Reading a designed interface one replacement at a time: a minibinder on a TetR-type domain

The target is a TetR-type helix-turn-helix (HTH) domain-containing protein from Actinomycetes, and the binder is a 64-residue minibinder.

Target sequence, possibly one domain of the full protein: MVKKTTGGRLTRHDWVHAGFAAVIDSGIEALAVEPLAARMGTTKGSFYWHFADRAELVTAVLDVWEQLATGAVVDELGQVADPRERLRMLLGVVFRDADEDRFEHAVHSAATHPQVVPALARVTASRVGFLTDLFLELGLPRARAHDRARIAYAAYLGHLQLRRLDPVGEPSPDAVRRYADELLAVLATP
Starting binder sequence: SHPPLTDELFHAYIQVTFFGSERIVRRVIRELKRTGMTETEAGQFVFRIAEEKLREHEERRRRQ

Modelled complex:
Amino acid sequence: MVKKTTGGRLTRHDWVHAGFAAVIDSGIEALAVEPLAARMGTTKGSFYWHFADRAELVTAVLDVWEQLATGAVVDELGQVADPRERLRMLLGVVFRDADEDRFEHAVHSAATHPQVVPALARVTASRVGFLTDLFLELGLPRARAHDRARIAYAAYLGHLQLRRLDPVGEPSPDAVRRYADELLAVLATP
Amino acid sequence: SHPPLTDELFHAYIQVTFFGSERIVRRVIRELKRTGMTETEAGQFVFRIAEEKLREHEERRRRQ
């Protein structure tokens, strides 16, 4: 539990942080004003100083996730000149980290929630766009690059779902690597 | 406890707190250095977050 020092007022960031933790612990529905205020040791009046309503908090939490989900990986991989190697690195990172990204799992489990849908749609478009550009660099014409990007992203989404349905045991690092290698062989085919 | 955070530091804080694999931590340190932090300052920021996580984990276990 994160607590602030006495003498400091809770900030908008404090509420977003607590909201992030609540989603990881209990899903999107955990973003409720009174339980969250109690978790933080404060009042709902303090909440309304920073947010007009619960929906604004939900949006703020999802906006942070959206920035994390679309920004840093693109910057890191942009330094890799060879697009085939860039795809290999992307697949290795994404599938290695997917099983432990509890916020990612929570958002995709709530894919029909009215407040989640817009953020999820934007992240999907951004990720498919990044993949489309990668396949264009690999030499595919635009229509095929877009189709291949959607196939790659569908494989990722399917992986998340398969892991939710078979939670017993953690896949070994070798198994994750073998899966990523199989996927790379399929996706990199001309 | 920490002073109020910029948006960049807040995003770094969220990443380390909730996603803090070795790869993510290394990426966060590189990002912090691009904002002007020294490697020592960035390492100290991340280390303090790891300490908070450990204390919170131990406290939660004791309550169960």

The structures described here are computed models, and whether each change helps or hurts binding is likewise a computer prediction that no experiment has checked.

The target's surface here is helical and mixed in character. His13, Val16, His17, Phe20, Ala21 and Ile24 offer histidine and greasy surface; Val64, Gln67, Leu68 and Ala72 lie alongside; Glu76, Asp97, Glu100 and Asp101 supply negative charge. The binder lays its helix 1 across the histidines and greasy residues. In the loop that follows, its Phe19 reaches the target's Phe20, Asp101 and Phe103. From helix 2, its Arg23 and Arg30 pair with the target's Glu76. The starting design is the first parent, the design against which each variant is compared.

The first variant carries threonine 17 to aspartate. Thr17 sits on the binder's helix 1 and only grazes the target's His17. The variant is predicted to bind far worse, and the parent stays. The model no longer places the binder reliably, so there are no new contacts to read, and the old ones do not explain so large a loss.

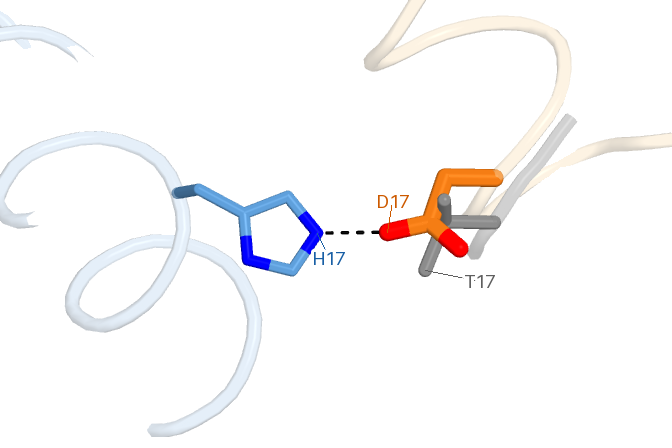
Threonine 17 to aspartate in close-up, with the old side chain gray, the new one orange and the target's His17 blue. Only one of the repeated predictions is pictured each time, with dashes for its possible hydrogen bonds; a bond that most other predictions lack is treated as absent in the text.

The next variant combines serine 1 to glycine, histidine 11 to lysine and phenylalanine 45 to tryptophan. Of the three, only His11, on helix 1, has steady contact, against the target's Val64 and Gln67. Together they are predicted to be harmless, with no clear change, and the parent stays. Lys11 hydrogen-bonds to Gln67 and rests on Gln67 and Leu68, giving up Val64. A long, polar side chain probably suits the glutamine well enough to offset that.

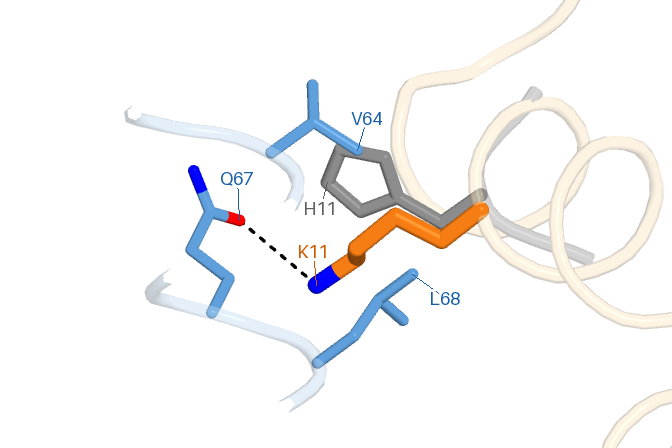
Histidine 11 to lysine, with the target's Val64, Gln67 and Leu68.

Now tyrosine 13 to leucine, also on helix 1, where the tyrosine lies against the target's His17. This replacement is predicted to be harmless, and the parent is unchanged. Leu13 still covers His17, which suggests that bulk alone can serve here.

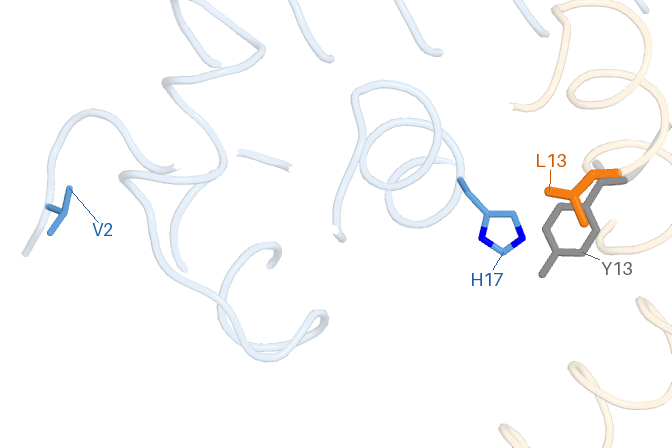
Tyrosine 13 to leucine, with the target's Val2 and His17.

Another triple follows: serine 1 to glycine, methionine 37 to glutamate and phenylalanine 45 to tryptophan. Ser1 and Met37 are in loops and Phe45 is on helix 3; none has steady contact with the target. The variant is predicted to bind far better and becomes the parent. Gly1 merely brushes the target's Thr6, and the other two new residues stay out of contact. Elsewhere, the binder's His2 gains a hydrogen bond to Asp14 and Phe19 reaches Trp65, while Arg30 loses its pairing with Glu76. The gain belongs to the set: these contacts do not show which replacement matters.

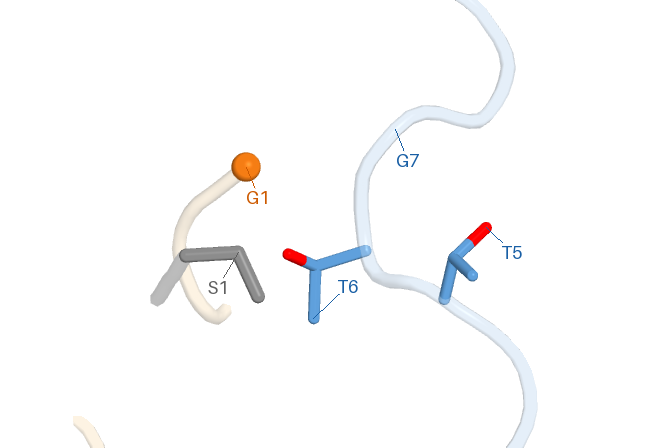
Serine 1 to glycine, with the target's Thr5, Thr6 and Gly7.

On this parent, three replacements come together: phenylalanine 10 to tyrosine, isoleucine 24 to valine and arginine 27 to phenylalanine. Phe10, on helix 1, packs against the target's His13, Val16 and His17. On helix 2, Ile24 grazes Asp97, and Arg27 pairs with Glu76 while covering Ala72. The variant is predicted to bind worse, so the parent stays. Tyr10 loses His17, Val24 loses its slight touch, and Phe27 gains Asp75 but cannot pair with Glu76. Losing that charge pairing may contribute, though the three effects are not separated.

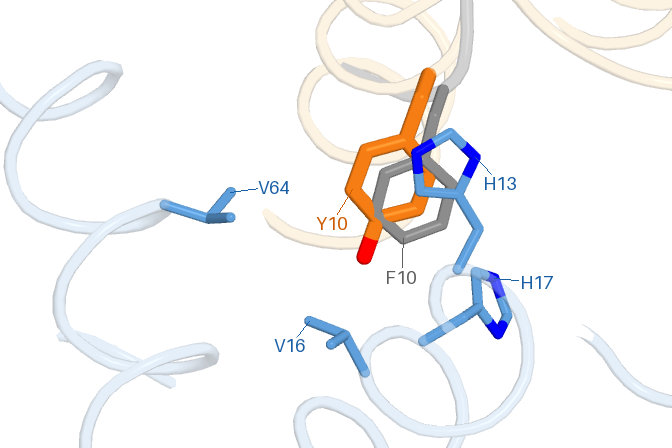
Phenylalanine 10 to tyrosine, with the target's His13, Val16, His17 and Val64.

Position 13 returns with tyrosine 13 to histidine. In this parent, Tyr13 both packs against the target's His17 and hydrogen-bonds to it. The replacement is predicted to be harmless, and the parent stays. His13 of the binder keeps both interactions, being aromatic and polar like tyrosine. Nearby, Arg60 gains a salt bridge to Glu100, while Phe10 loses His17.

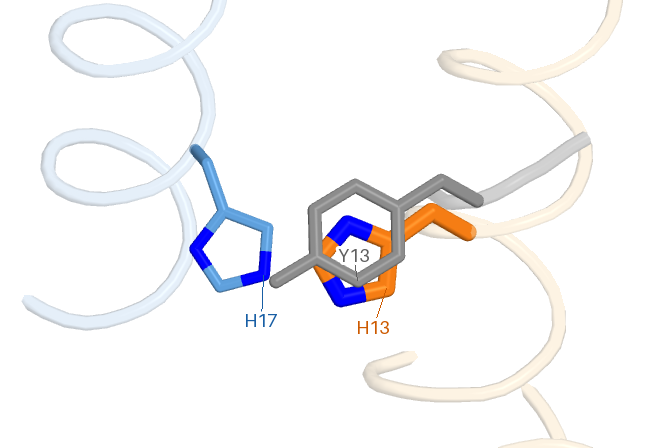
Tyrosine 13 to histidine, with the target's His17.

Next is phenylalanine 18 to tryptophan. Phe18, on helix 1, fills a patch formed by the target's His17, Phe20, Ala21 and Ile24. Predicted binding hardly moves, and the parent is kept. Trp18 holds all four contacts and adds a hydrogen bond to His17; Arg60 pairs with Glu100, but His11 loses Val64. The patch apparently accepts a larger aromatic ring.

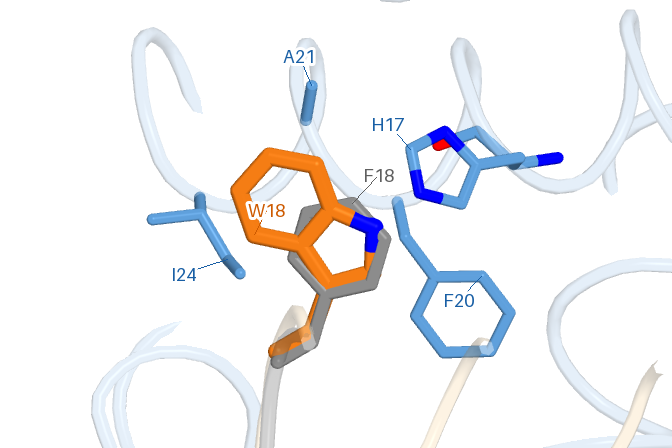
Phenylalanine 18 to tryptophan, with the target's His17, Phe20, Ala21 and Ile24.

In the loop before helix 1 comes leucine 5 to histidine. Leu5 has only a light touch on the target's His13. The variant is predicted to bind worse, and the parent stays. His5 makes no steady contact, and two neighbors suffer: His2 loses its hydrogen bond to Asp14, and Phe10 loses His17. A more polar side chain may fit this spot less well than greasy leucine.

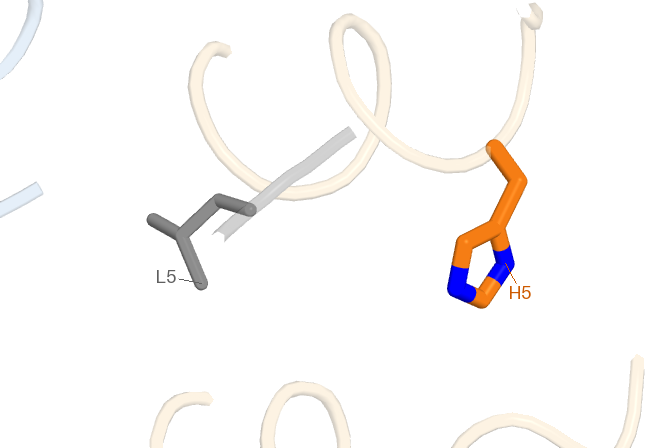
Leucine 5 to histidine, the old binder laid onto the new pose, with no target residue close enough to be drawn.

Threonine 17 to aspartate now appears on the current parent, where Thr17 again just grazes the target's His17. Here it is predicted to be helpful, and the variant becomes the parent. Asp17 hydrogen-bonds to His17, a plausible match between an acidic side chain and a polar ring. The same replacement looked very harmful on the starting design, so its effect depends on the rest of the binder; the contacts do not say why.

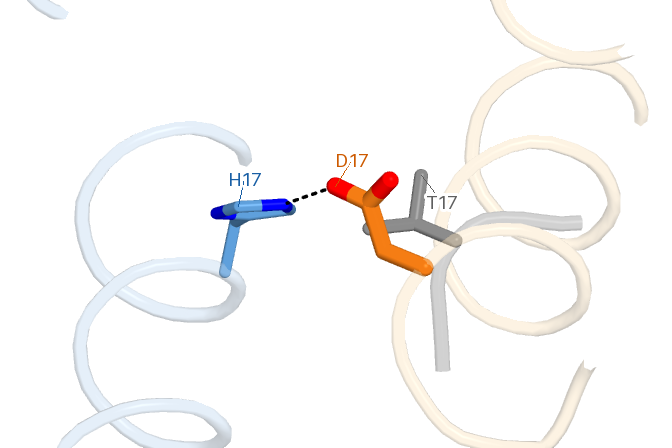
Threonine 17 to aspartate on the newer parent, with the target's His17.

Three replacements then arrive at once: phenylalanine 10 to isoleucine, serine 21 to aspartate and arginine 27 to glutamate. Phe10 packs on His13, Val16 and His17 of the target. Ser21, in the loop between helices 1 and 2, hydrogen-bonds to Asp97 and packs on Asp97 and Glu100. Arg27 pairs with Glu76. The variant is predicted to bind far worse, and the parent stays. No dependable placement emerges. Two of the changes set negative charge against negative charge, a likely source of repulsion, but the blame cannot be divided.

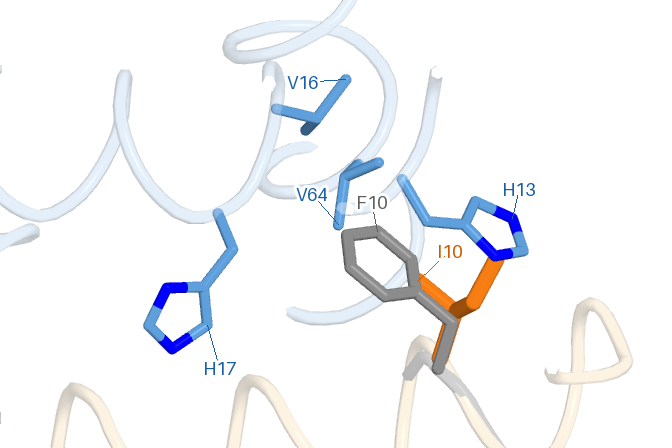
Phenylalanine 10 to isoleucine, the variant laid onto the earlier design's pose, with the target's His13, Val16, His17 and Val64.

Another variant joins phenylalanine 18 to histidine, phenylalanine 19 to valine and arginine 23 to lysine. Phe18 fills its patch of four target residues; Phe19 packs on Phe20, Trp65, Leu68, Asp101 and Phe103; Arg23, on helix 2, pairs with Glu76 and Asp97 and rests on Val93. Together the replacements are predicted to be very harmful, so the parent remains. His18 keeps the patch and hydrogen-bonds to His17, but Val19 retains only Phe20, and Lys23 loses its pairings and sits near the target's like-charged Arg96. The smaller side chain at 19 may account for part of the loss.

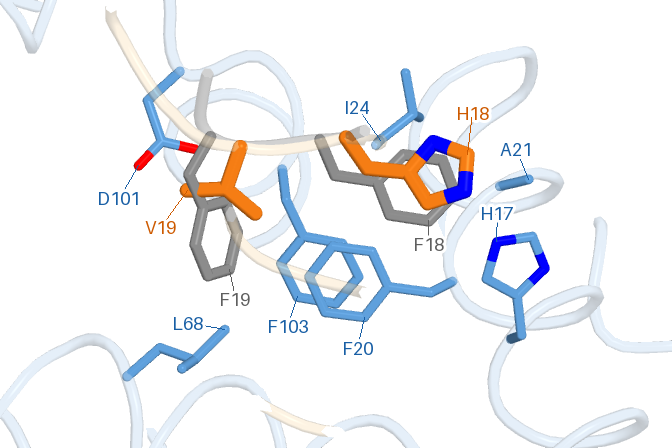
Phenylalanine 18 to histidine and phenylalanine 19 to valine, with the target's His17, Phe20, Ala21, Ile24, Leu68, Asp101 and Phe103.

Leucine 5 to glutamine, phenylalanine 18 to arginine and serine 21 to arginine form the next set. Leu5 grazes His13, Phe18 fills its patch, and Ser21 contacts Asp97 and Glu100. The variant is predicted to bind far worse; the parent stays. Arg21 gains salt bridges to Asp97 and Asp101, as its charge would suggest. Arg18 hydrogen-bonds to His17 but packs only on Ala21 and Ile24, and Gln5 still grazes His13. A charged group in a largely greasy patch may outweigh the new pairings.

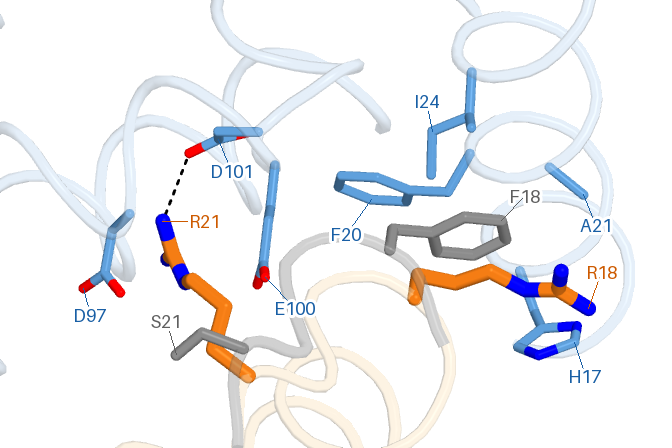
Phenylalanine 18 to arginine and serine 21 to arginine, with the target's His17, Phe20, Ala21, Ile24, Asp97, Glu100 and Asp101.

Arginine 23 to isoleucine comes alone, removing the residue that pairs with Glu76 and Asp97 and covers Val93. It is predicted to be harmless, and the parent is retained. Ile23 packs on Glu76 and Val93 without any salt bridge. Phe19 and Ser21 lose some contacts, while Ile24 gains Val73. Greasy contact with Val93 may make up for the lost charge.

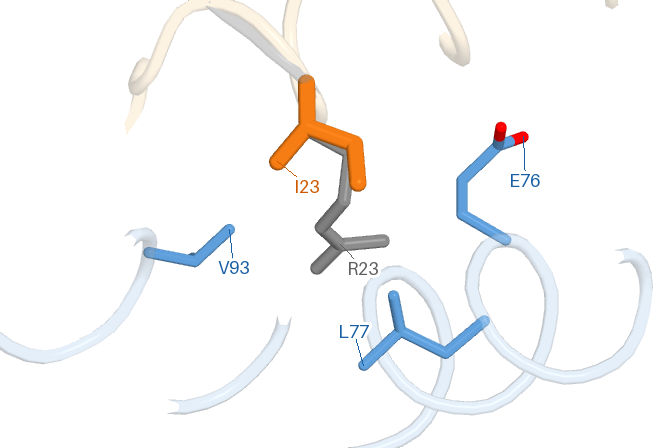
Arginine 23 to isoleucine, the old binder laid onto the new pose, with the target's Glu76, Leu77 and Val93.

At the same position, arginine 23 to lysine tests a side chain of the same charge. Again the prediction shows no real change, and the parent stays. Lys23 keeps Val93 but neither salt bridge, which suggests, as isoleucine did, that those pairings are not essential.

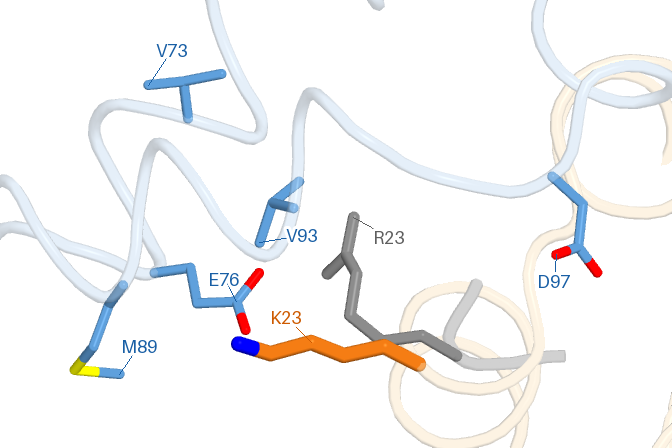
Arginine 23 to lysine, with the target's Val73, Glu76, Met89, Val93 and Asp97.

Tyrosine 13 to glutamine replaces the aromatic ring that packs on and hydrogen-bonds to the target's His17. It is predicted to be harmless, leaving the parent in place. Gln13 makes both interactions too, so a ring does not seem necessary.

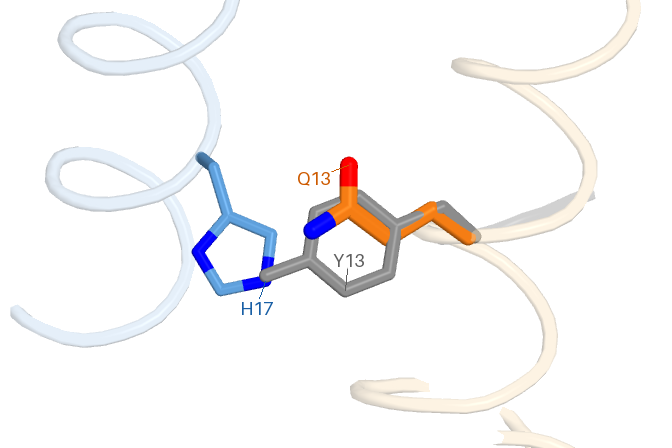
Tyrosine 13 to glutamine, with the target's His17.

Then come aspartate 7 to glycine, isoleucine 14 to valine and serine 21 to aspartate. On helix 1, Asp7 hydrogen-bonds to His13 and Ile14 packs on His17, Phe20, Val64 and Leu68; Ser21 contacts Asp97 and Glu100. The set is predicted to be very harmful, and the parent stands. The model again finds no reliable placement. Glycine has no side chain to replace aspartate's, and Asp21 would face like charge, but neither effect is isolated.

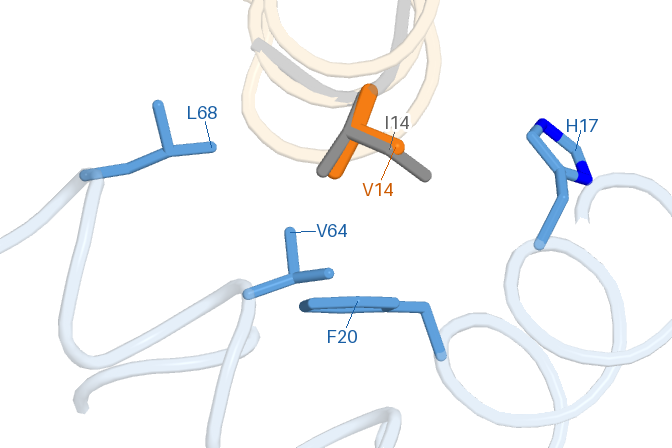
Isoleucine 14 to valine, the variant laid onto the earlier design's pose, with the target's His17, Phe20, Val64 and Leu68.

The overall best is therefore the starting design with glycine 1, aspartate 17, glutamate 37 and tryptophan 45, predicted to bind far better than the start.

Best binder sequence: GHPPLTDELFHAYIQVDFFGSERIVRRVIRELKRTGETETEAGQWVFRIAEEKLREHEERRRRQ

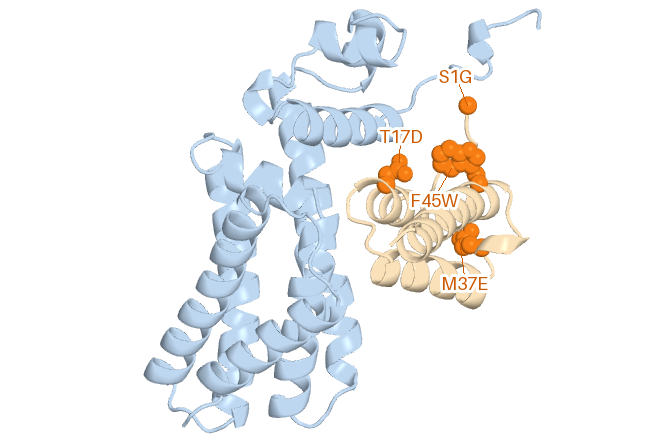
The whole complex, target pale blue and binder pale orange, with the side chains that differ from the start as orange spheres.

What does this target want from a binder? The predictions favor a helix 1 that covers His17 and its greasy neighbors. Position 18 suits a large aromatic: tryptophan matches phenylalanine, while histidine and arginine appear only in harmful sets. Phenylalanine at 10 and 19 and isoleucine at 14 are sensible to keep, though their replacements were never tested alone. Position 13 is forgiving, accepting tyrosine, leucine, histidine or glutamine so long as His17 stays covered. Position 11 tolerates a polar lysine, and position 5 favors leucine over histidine. Aspartate at 17 can engage His17, but only in the right background.

Toward the acidic side, arginine at 27 is a reasonable choice opposite Glu76, while position 23 accepts arginine, lysine or isoleucine. Avoid adding negative charge near Glu76, Asp97 and Glu100: aspartate at 21 and glutamate at 27 occur only in variants predicted to be very harmful, though always with other changes. Finally, residues away from the interface deserve attention, since the largest predicted gain came from a set with almost no direct contact.